# Changing a minibinder against YtxJ

The target is the bacillithiol system redox-active protein YtxJ from Bacteroidota.

Target sequence: MNWINLTEEAQLEEINKNSAVKPQVIFKHSTRCSISKTAWNRVEKSDNLPDADYYYLDLITYRDISNKIPEIYGIEHESPQVIVIKDGKASYDADHFDITVDDLSEAIA

Starting binder: NHKSYRELQLEKMLKFLAEGMRLNGKSEKEIAEGLEIIYELWKANGGRITKKLIAEFDRVIKQ

This is the structural model for those sequences.
Amino acid sequence: MNWINLTEEAQLEEINKNSAVKPQVIFKHSTRCSISKTAWNRVEKSDNLPDADYYYLDLITYRDISNKIPEIYGIEHESPQVIVIKDGKASYDADHFDITVDDLSEAIA
Amino acid sequence: NHKSYRELQLEKMLKFLAEGMRLNGKSEKEIAEGLEIIYELWKANGGRITKKLIAEFDRVIKQ
């Protein structure tokens, strides 16, 4: 599966628009954190995630983008965090030890 | 099934720790030692997942 790098604020507008047609998934990764690396490995290595647009956000490098996500969707910031967006709303989020492939798959489907 | 919220969170945390340590090439003996360290800290913190515990968790995976 292909993860799109989330590196520009304009991509957040694209994500929100496309969420009306297809689930949008953002994985917020703190690249220096072992908890985040472990959570990323769970998700990135999965063969079984449903059809969606998958975005990877390096929140250390792109702090400004990361800070806008709670503002847009009314959720608390966490690191690591995975967010599923449908119809312009964050329908699901999980963080840290709660990030599992099974729960994410169910939330996307 | 009568596990408390804190016990369920502990189980998720320890499973996650073992997985992270395996990804970093730790032996099963090292993993068992790491699990014990984090469990003892969790108990010392009153069964709560604190920022101190999270920091130690991250250190144990790295080391």

Every structure and shift in binding described here is predicted by computation, not measured.

## Phe16Tyr, Asp58Asn and Lys62Tyr

True or false: giving the binder tyrosine in place of Phe16, asparagine in place of Asp58 and tyrosine in place of Lys62 strengthens binding? False; predicted binding gets far weaker, so the starting design remains the parent.

In the parent, Phe16 on helix 1 nestles among the target's Ile35, Thr38, Ala39, Arg42, His96 and Phe97. On binder helix 3, Asp58 hydrogen-bonds to the backbone of target Ser34 and Ile35, while Lys62 grazes the surface. The mutant cannot be placed reliably, and no single change can be blamed.

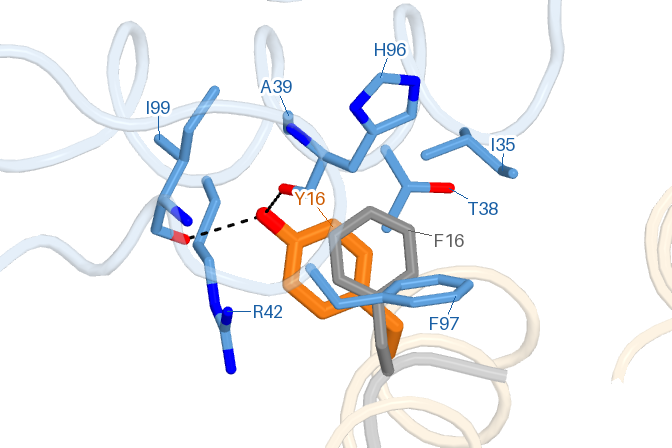
Tyrosine (orange) in place of Phe16 (gray), with target residues including Ile35, Arg42 and Phe97 in blue. In every panel, a dashed line is a polar contact in that particular model; the text counts only contacts that most of the models share.

## Asp58Glu

Would you say glutamate in place of Asp58 raises binding? It doesn't; predicted binding is flat, and the parent stays. The longer acid keeps both backbone hydrogen bonds and also rests against target Ser34 and Ile35, suggesting that either carboxylate serves.

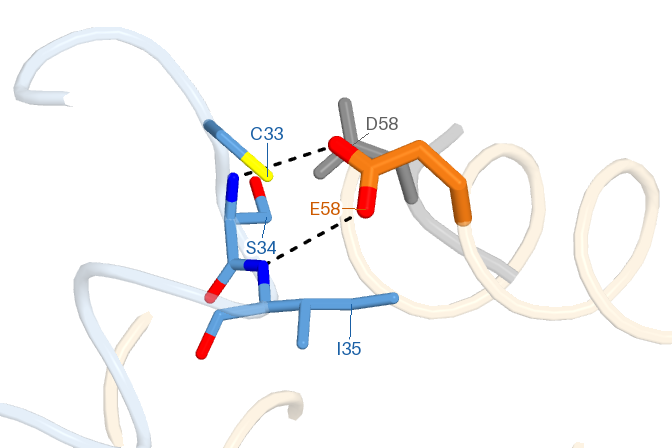
Glutamate in place of Asp58, beside target Cys33, Ser34 and Ile35.

## Gln9Arg

Suppose we introduce arginine in place of Gln9: what happens? Predicted binding stays put, and the change is dropped. Gln9, on helix 1, only brushes target Asp98. Arginine forms a salt bridge with it and leans on target Phe97, but the cost of ordering a flexible side chain may offset those gains.

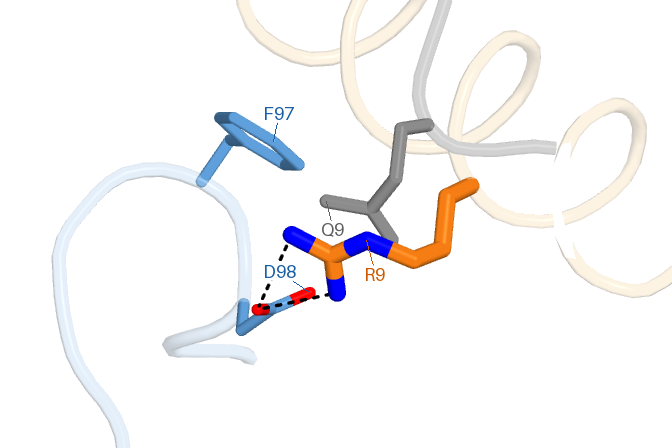
Arginine in place of Gln9, with target Phe97 and Asp98.

## Phe57Tyr

True or false: tyrosine in place of Phe57 strengthens binding? False; modelled binding weakens, so phenylalanine stays. Either ring reaches from helix 3 to target Ile35 and Phe97. However, the binder's Asp58 trades its two backbone hydrogen bonds for one to the side chain of target Ser34. Perhaps accommodating the added hydroxyl nudges the helix.

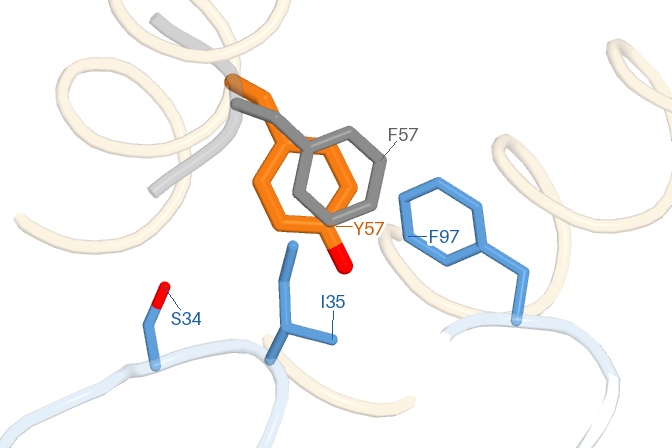
Tyrosine in place of Phe57, near target Ser34, Ile35 and Phe97.

## Asn24Met, Lys51Arg and Asp58Glu

Does binding rise with methionine in place of Asn24, arginine in place of Lys51 and glutamate in place of Asp58? It does in the prediction, and this mutant becomes the parent.

Met24, on helix 1, lies against target Lys37, where asparagine had no lasting contact. Position 51, on helix 3, has no steady partner before or after. Glu58 retains the backbone hydrogen bonds and adds packing against target Cys33 and Ser34. Glutamate alone was neutral earlier, so methionine is a tempting explanation, but this mutant does not isolate it.

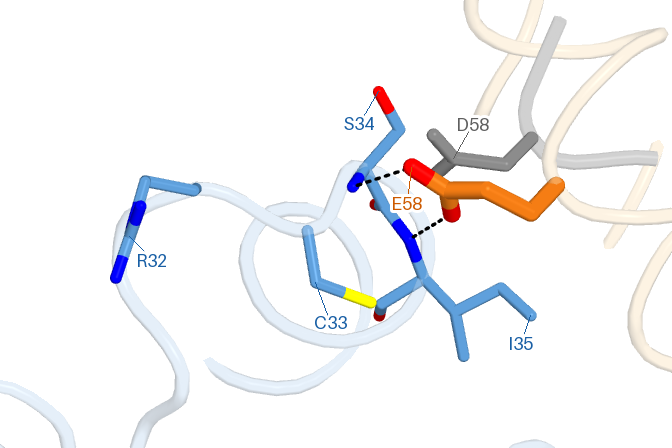
Glutamate in place of Asp58, alongside target Arg32 through Ile35.

## Met13Gln

What happens if we put glutamine in place of Met13? Predicted binding decreases sharply, and methionine is kept. Both residues touch target Phe97 from helix 1, but the interface rearranges around glutamine. The binder gains backbone hydrogen bonds to target Thr38, and its Leu17 meets target Ile35. Meanwhile its Lys12 loses a salt bridge to target Asp98, and its Ile49 and Phe57 leave target Phe97 and Ile35, respectively. A polar amide probably suits this greasy patch poorly.

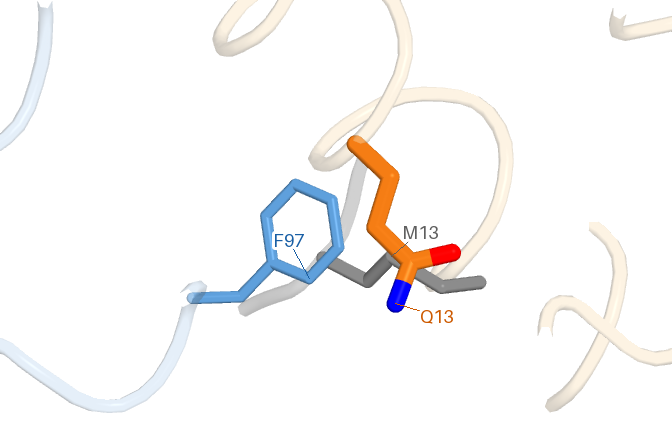
Glutamine in place of Met13, next to target Phe97.

## Met24Glu

True or false: glutamate in place of Met24 strengthens binding? False; computed binding is essentially unchanged, and the parent stands. Packing against target Lys37 gives way to glancing contact with it and target Ser34. Either that packing matters little, or attraction between opposite charges compensates.

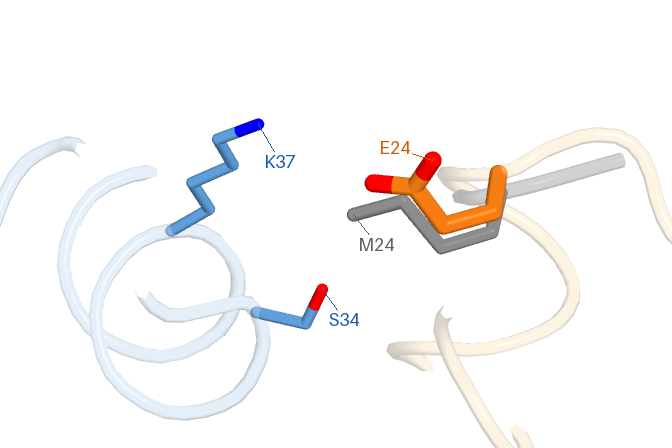
Glutamate in place of Met24, with target Ser34 and Lys37.

## Phe16Trp

Would you say tryptophan in place of Phe16 raises binding? It doesn't; it greatly lowers predicted binding and is discarded. Phenylalanine fits between the target helix bearing Ile35 and the loop bearing Phe97, whereas the mutant finds no dependable binding position. The double ring is probably too large for this pocket.

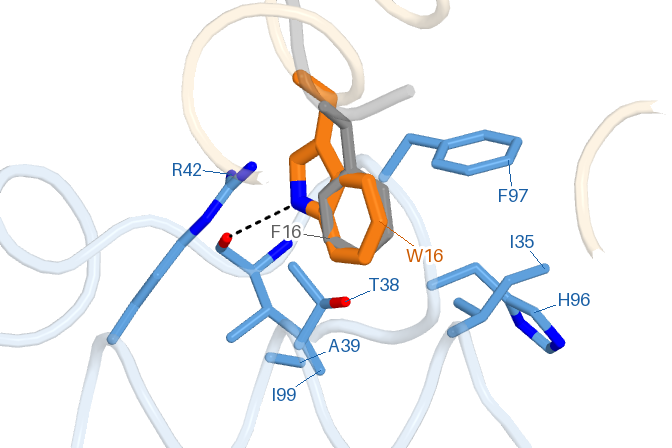
Tryptophan in place of Phe16, among target Ile35, Thr38, Arg42 and Phe97.

## Met13Tyr, Gly20Gln and Leu23His

Suppose we introduce tyrosine in place of Met13, glutamine in place of Gly20 and histidine in place of Leu23: what follows? Predicted binding falls steeply, and none is kept. In the parent, these helix 1 residues respectively press on target Phe97, skim Thr38 and rest on Asn41. The mutant's placement is uncertain. Crowding where glycine left room is plausible, but the changes cannot be separated.

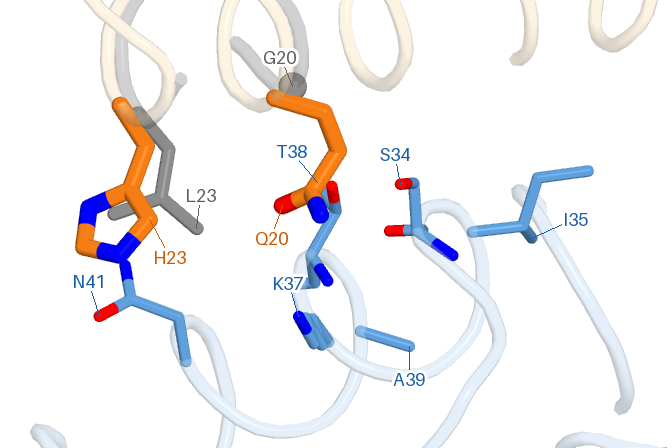
Histidine in place of Leu23 and glutamine in place of Gly20, overlaid on the parent's pose near target Thr38 and Asn41.

## Gln9Met, Ile54Leu and Ile61Val

True or false: methionine in place of Gln9, leucine in place of Ile54 and valine in place of Ile61 strengthen binding? False; predicted binding gets weaker, and the parent stays. Position 9 still grazes target Asp98, while positions 54 and 61 on helix 3 still meet target Phe97 and Ser34, respectively. The contacts do not explain the loss.

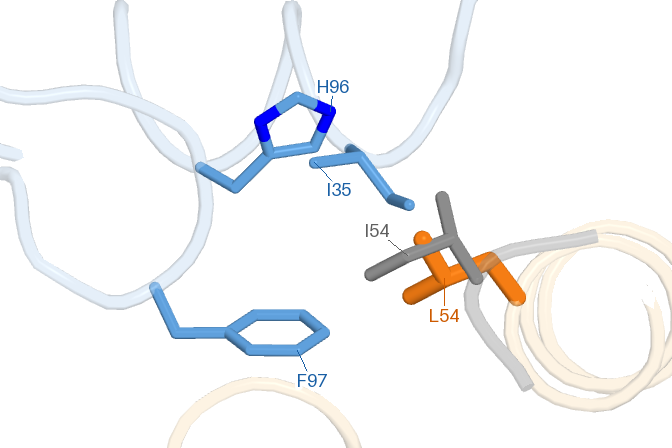
Leucine in place of Ile54, near target Ile35, His96 and Phe97.

## Gln9Ile

Does isoleucine in place of Gln9 raise binding? It doesn't; modelled binding drops a long way, so glutamine remains. The parent has only a light touch on target Asp98 here, yet the mutant yields no trustworthy complex. Since arginine was tolerated, this position may prefer a flexible polar side chain to a branched, greasy one.

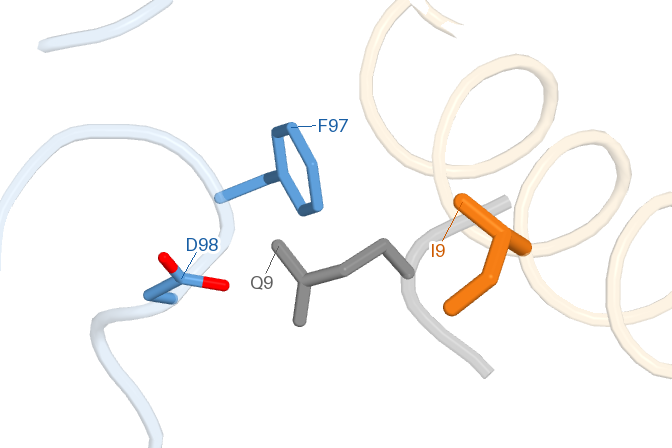
Isoleucine in place of Gln9, with target Phe97 and Asp98.

## Gly34Lys

What happens with lysine in place of the binder's Gly34? Predicted binding increases greatly, making this mutant the parent.

Neither residue, on helix 2, holds a contact with the target. Elsewhere, binder Leu17 now packs against target Ile35 and Phe97, and binder Lys62 hydrogen-bonds to the backbone of target Arg32. The binder also gives up Met24's contact with target Lys37, along with Phe57's packing and Glu58's backbone hydrogen bond at target Ile35. Lysine favors a helix more than glycine does, so it may steady the fold and adjust how the other helices meet the target.

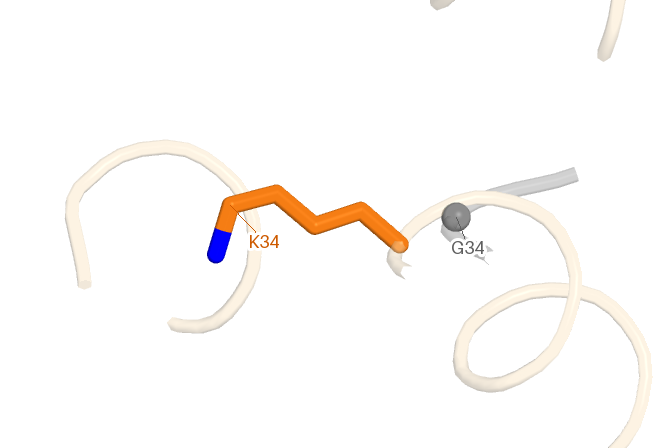
Lysine in place of Gly34, with no target residue close enough to draw.

## Phe16Ser

True or false: serine in place of Phe16 strengthens binding? False; predicted binding is far weaker, and phenylalanine stays. No convincing bound arrangement emerges. Serine would presumably leave the pocket between target Ile35 and Phe97 unfilled. Together with tryptophan and the mutant containing tyrosine, this suggests a site closely matched to a plain phenyl ring.

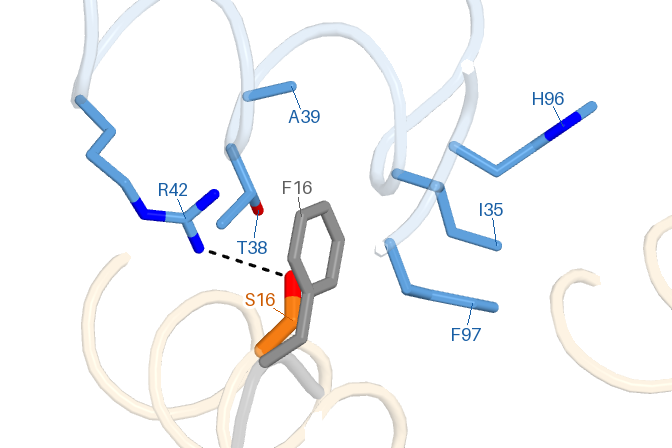
Serine in place of Phe16, among target Ile35, Ala39, His96 and Phe97.

## Arg48Glu

Would you expect glutamate in place of Arg48 to raise binding? It doesn't; computed binding is flat, and arginine is retained. Neither residue at this loop position steadily engages the target, which may be why reversing the charge matters so little.

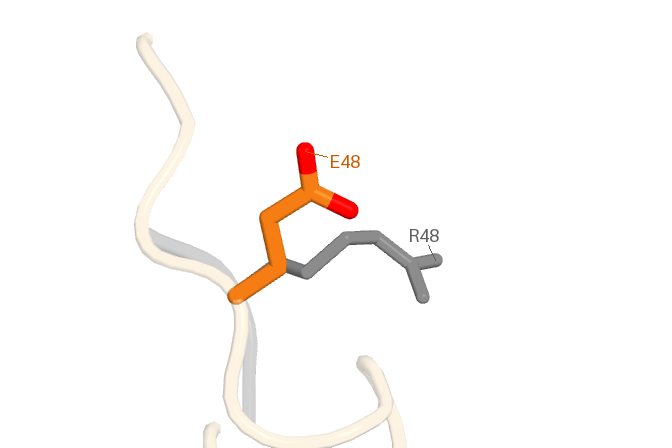
Glutamate in place of Arg48, with no target residue near enough to show.

## Arg51Lys

Suppose we restore lysine in place of Arg51: what happens? Predicted binding stays put, as does the parent. Arginine has no lasting partner, and lysine merely brushes target His77 and Glu78. Either positive residue appears acceptable at this edge.

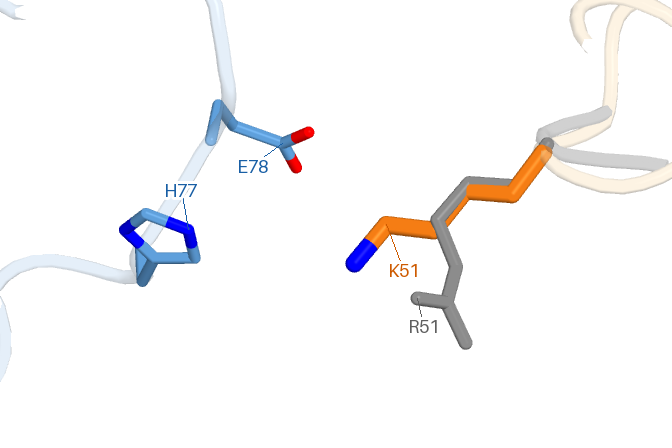
Lysine in place of Arg51, near target His77 and Glu78.

## Glu19Ile, Ile54Val and Glu58Leu

True or false: isoleucine in place of Glu19, valine in place of Ile54 and leucine in place of Glu58 strengthen binding? False; modelled binding is much weaker, and the mutant is set aside.

The parent's Glu19, on helix 1, touches target Thr38 and forms a salt bridge with target Arg42. Its Ile54 meets target His96 and Phe97, and its Glu58 hydrogen-bonds to both backbone and side chain of target Ser34. Hydrocarbon side chains cannot replace those polar bonds, a likely cost, although the mutant has no reliable placement and no change is isolated.

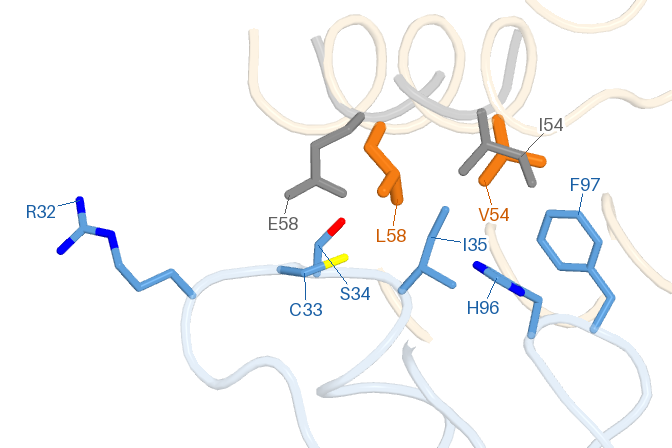
Leucine in place of Glu58 and valine in place of Ile54, overlaid on the parent's pose near target Ser34, His96 and Phe97.

## Ile49Trp, Ile54Leu and Glu58Ser

Does binding rise with tryptophan in place of Ile49, leucine in place of Ile54 and serine in place of Glu58? It doesn't; predicted binding falls heavily, and the parent is kept. Loop residue 49 still meets target Phe97, but Leu54 loses that ring and keeps only target His96. Ser58 scarcely reaches target Cys33 through Ile35 and lacks glutamate's hydrogen bonds. Either loss, or tryptophan's bulk, could contribute.

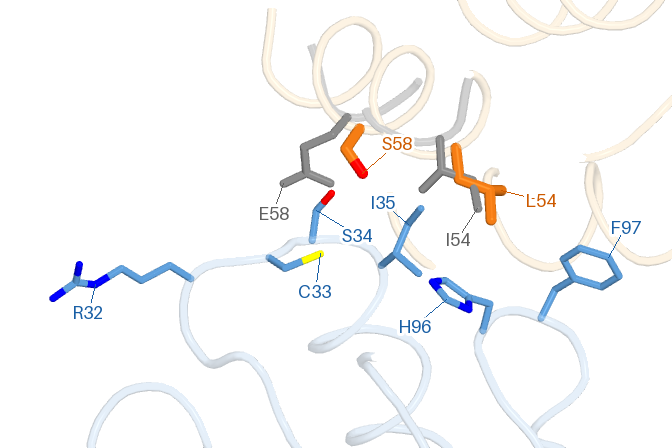
Serine in place of Glu58 and leucine in place of Ile54, with target Cys33, Ser34, His96 and Phe97.

## The resulting design and what YtxJ asks of a binder

The best design carries Met24, Lys34, Arg51 and Glu58, and is predicted to bind far better than the start.

Final binder: NHKSYRELQLEKMLKFLAEGMRLMGKSEKEIAEKLEIIYELWKANGGRITRKLIAEFERVIKQ

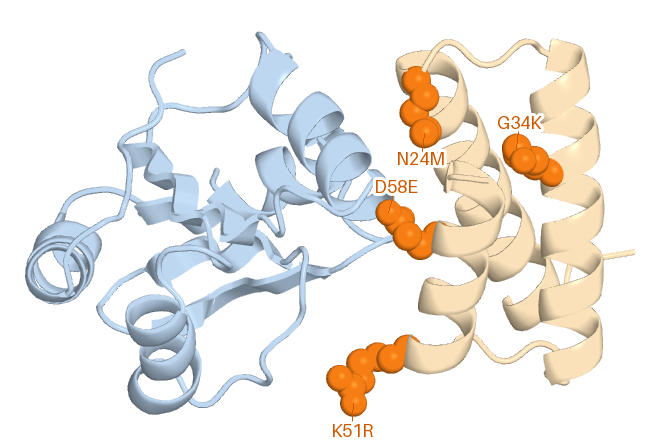
The final complex, with the target pale blue, the binder pale orange and side chains that differ from the start as orange spheres.

The predictions favor phenylalanine at binder position 16, filling the pocket between the target's helix and its His96–Phe97 loop. Around target Phe97 they favor nonpolar side chains, supplied by the binder's Met13, Leu17, Ile49 and Ile54, while its Leu23 rests on target Asn41.

Polar contacts border this core. Binder Lys12 pairs with target Asp98, binder Glu19 with target Arg42, and binder Lys62 with the backbone of target Arg32. An acid at binder position 58 hydrogen-bonds to target Ser34. Away from the interface, the predictions strongly favor lysine over glycine at binder position 34, possibly for helix stability.

They argue against resizing the binder's Phe16, and against glutamine at 13, isoleucine at 9 or tyrosine at 57. Removing the acids at 19 and 58 or replacing Ile54 also looks risky, though that evidence comes only from combined changes.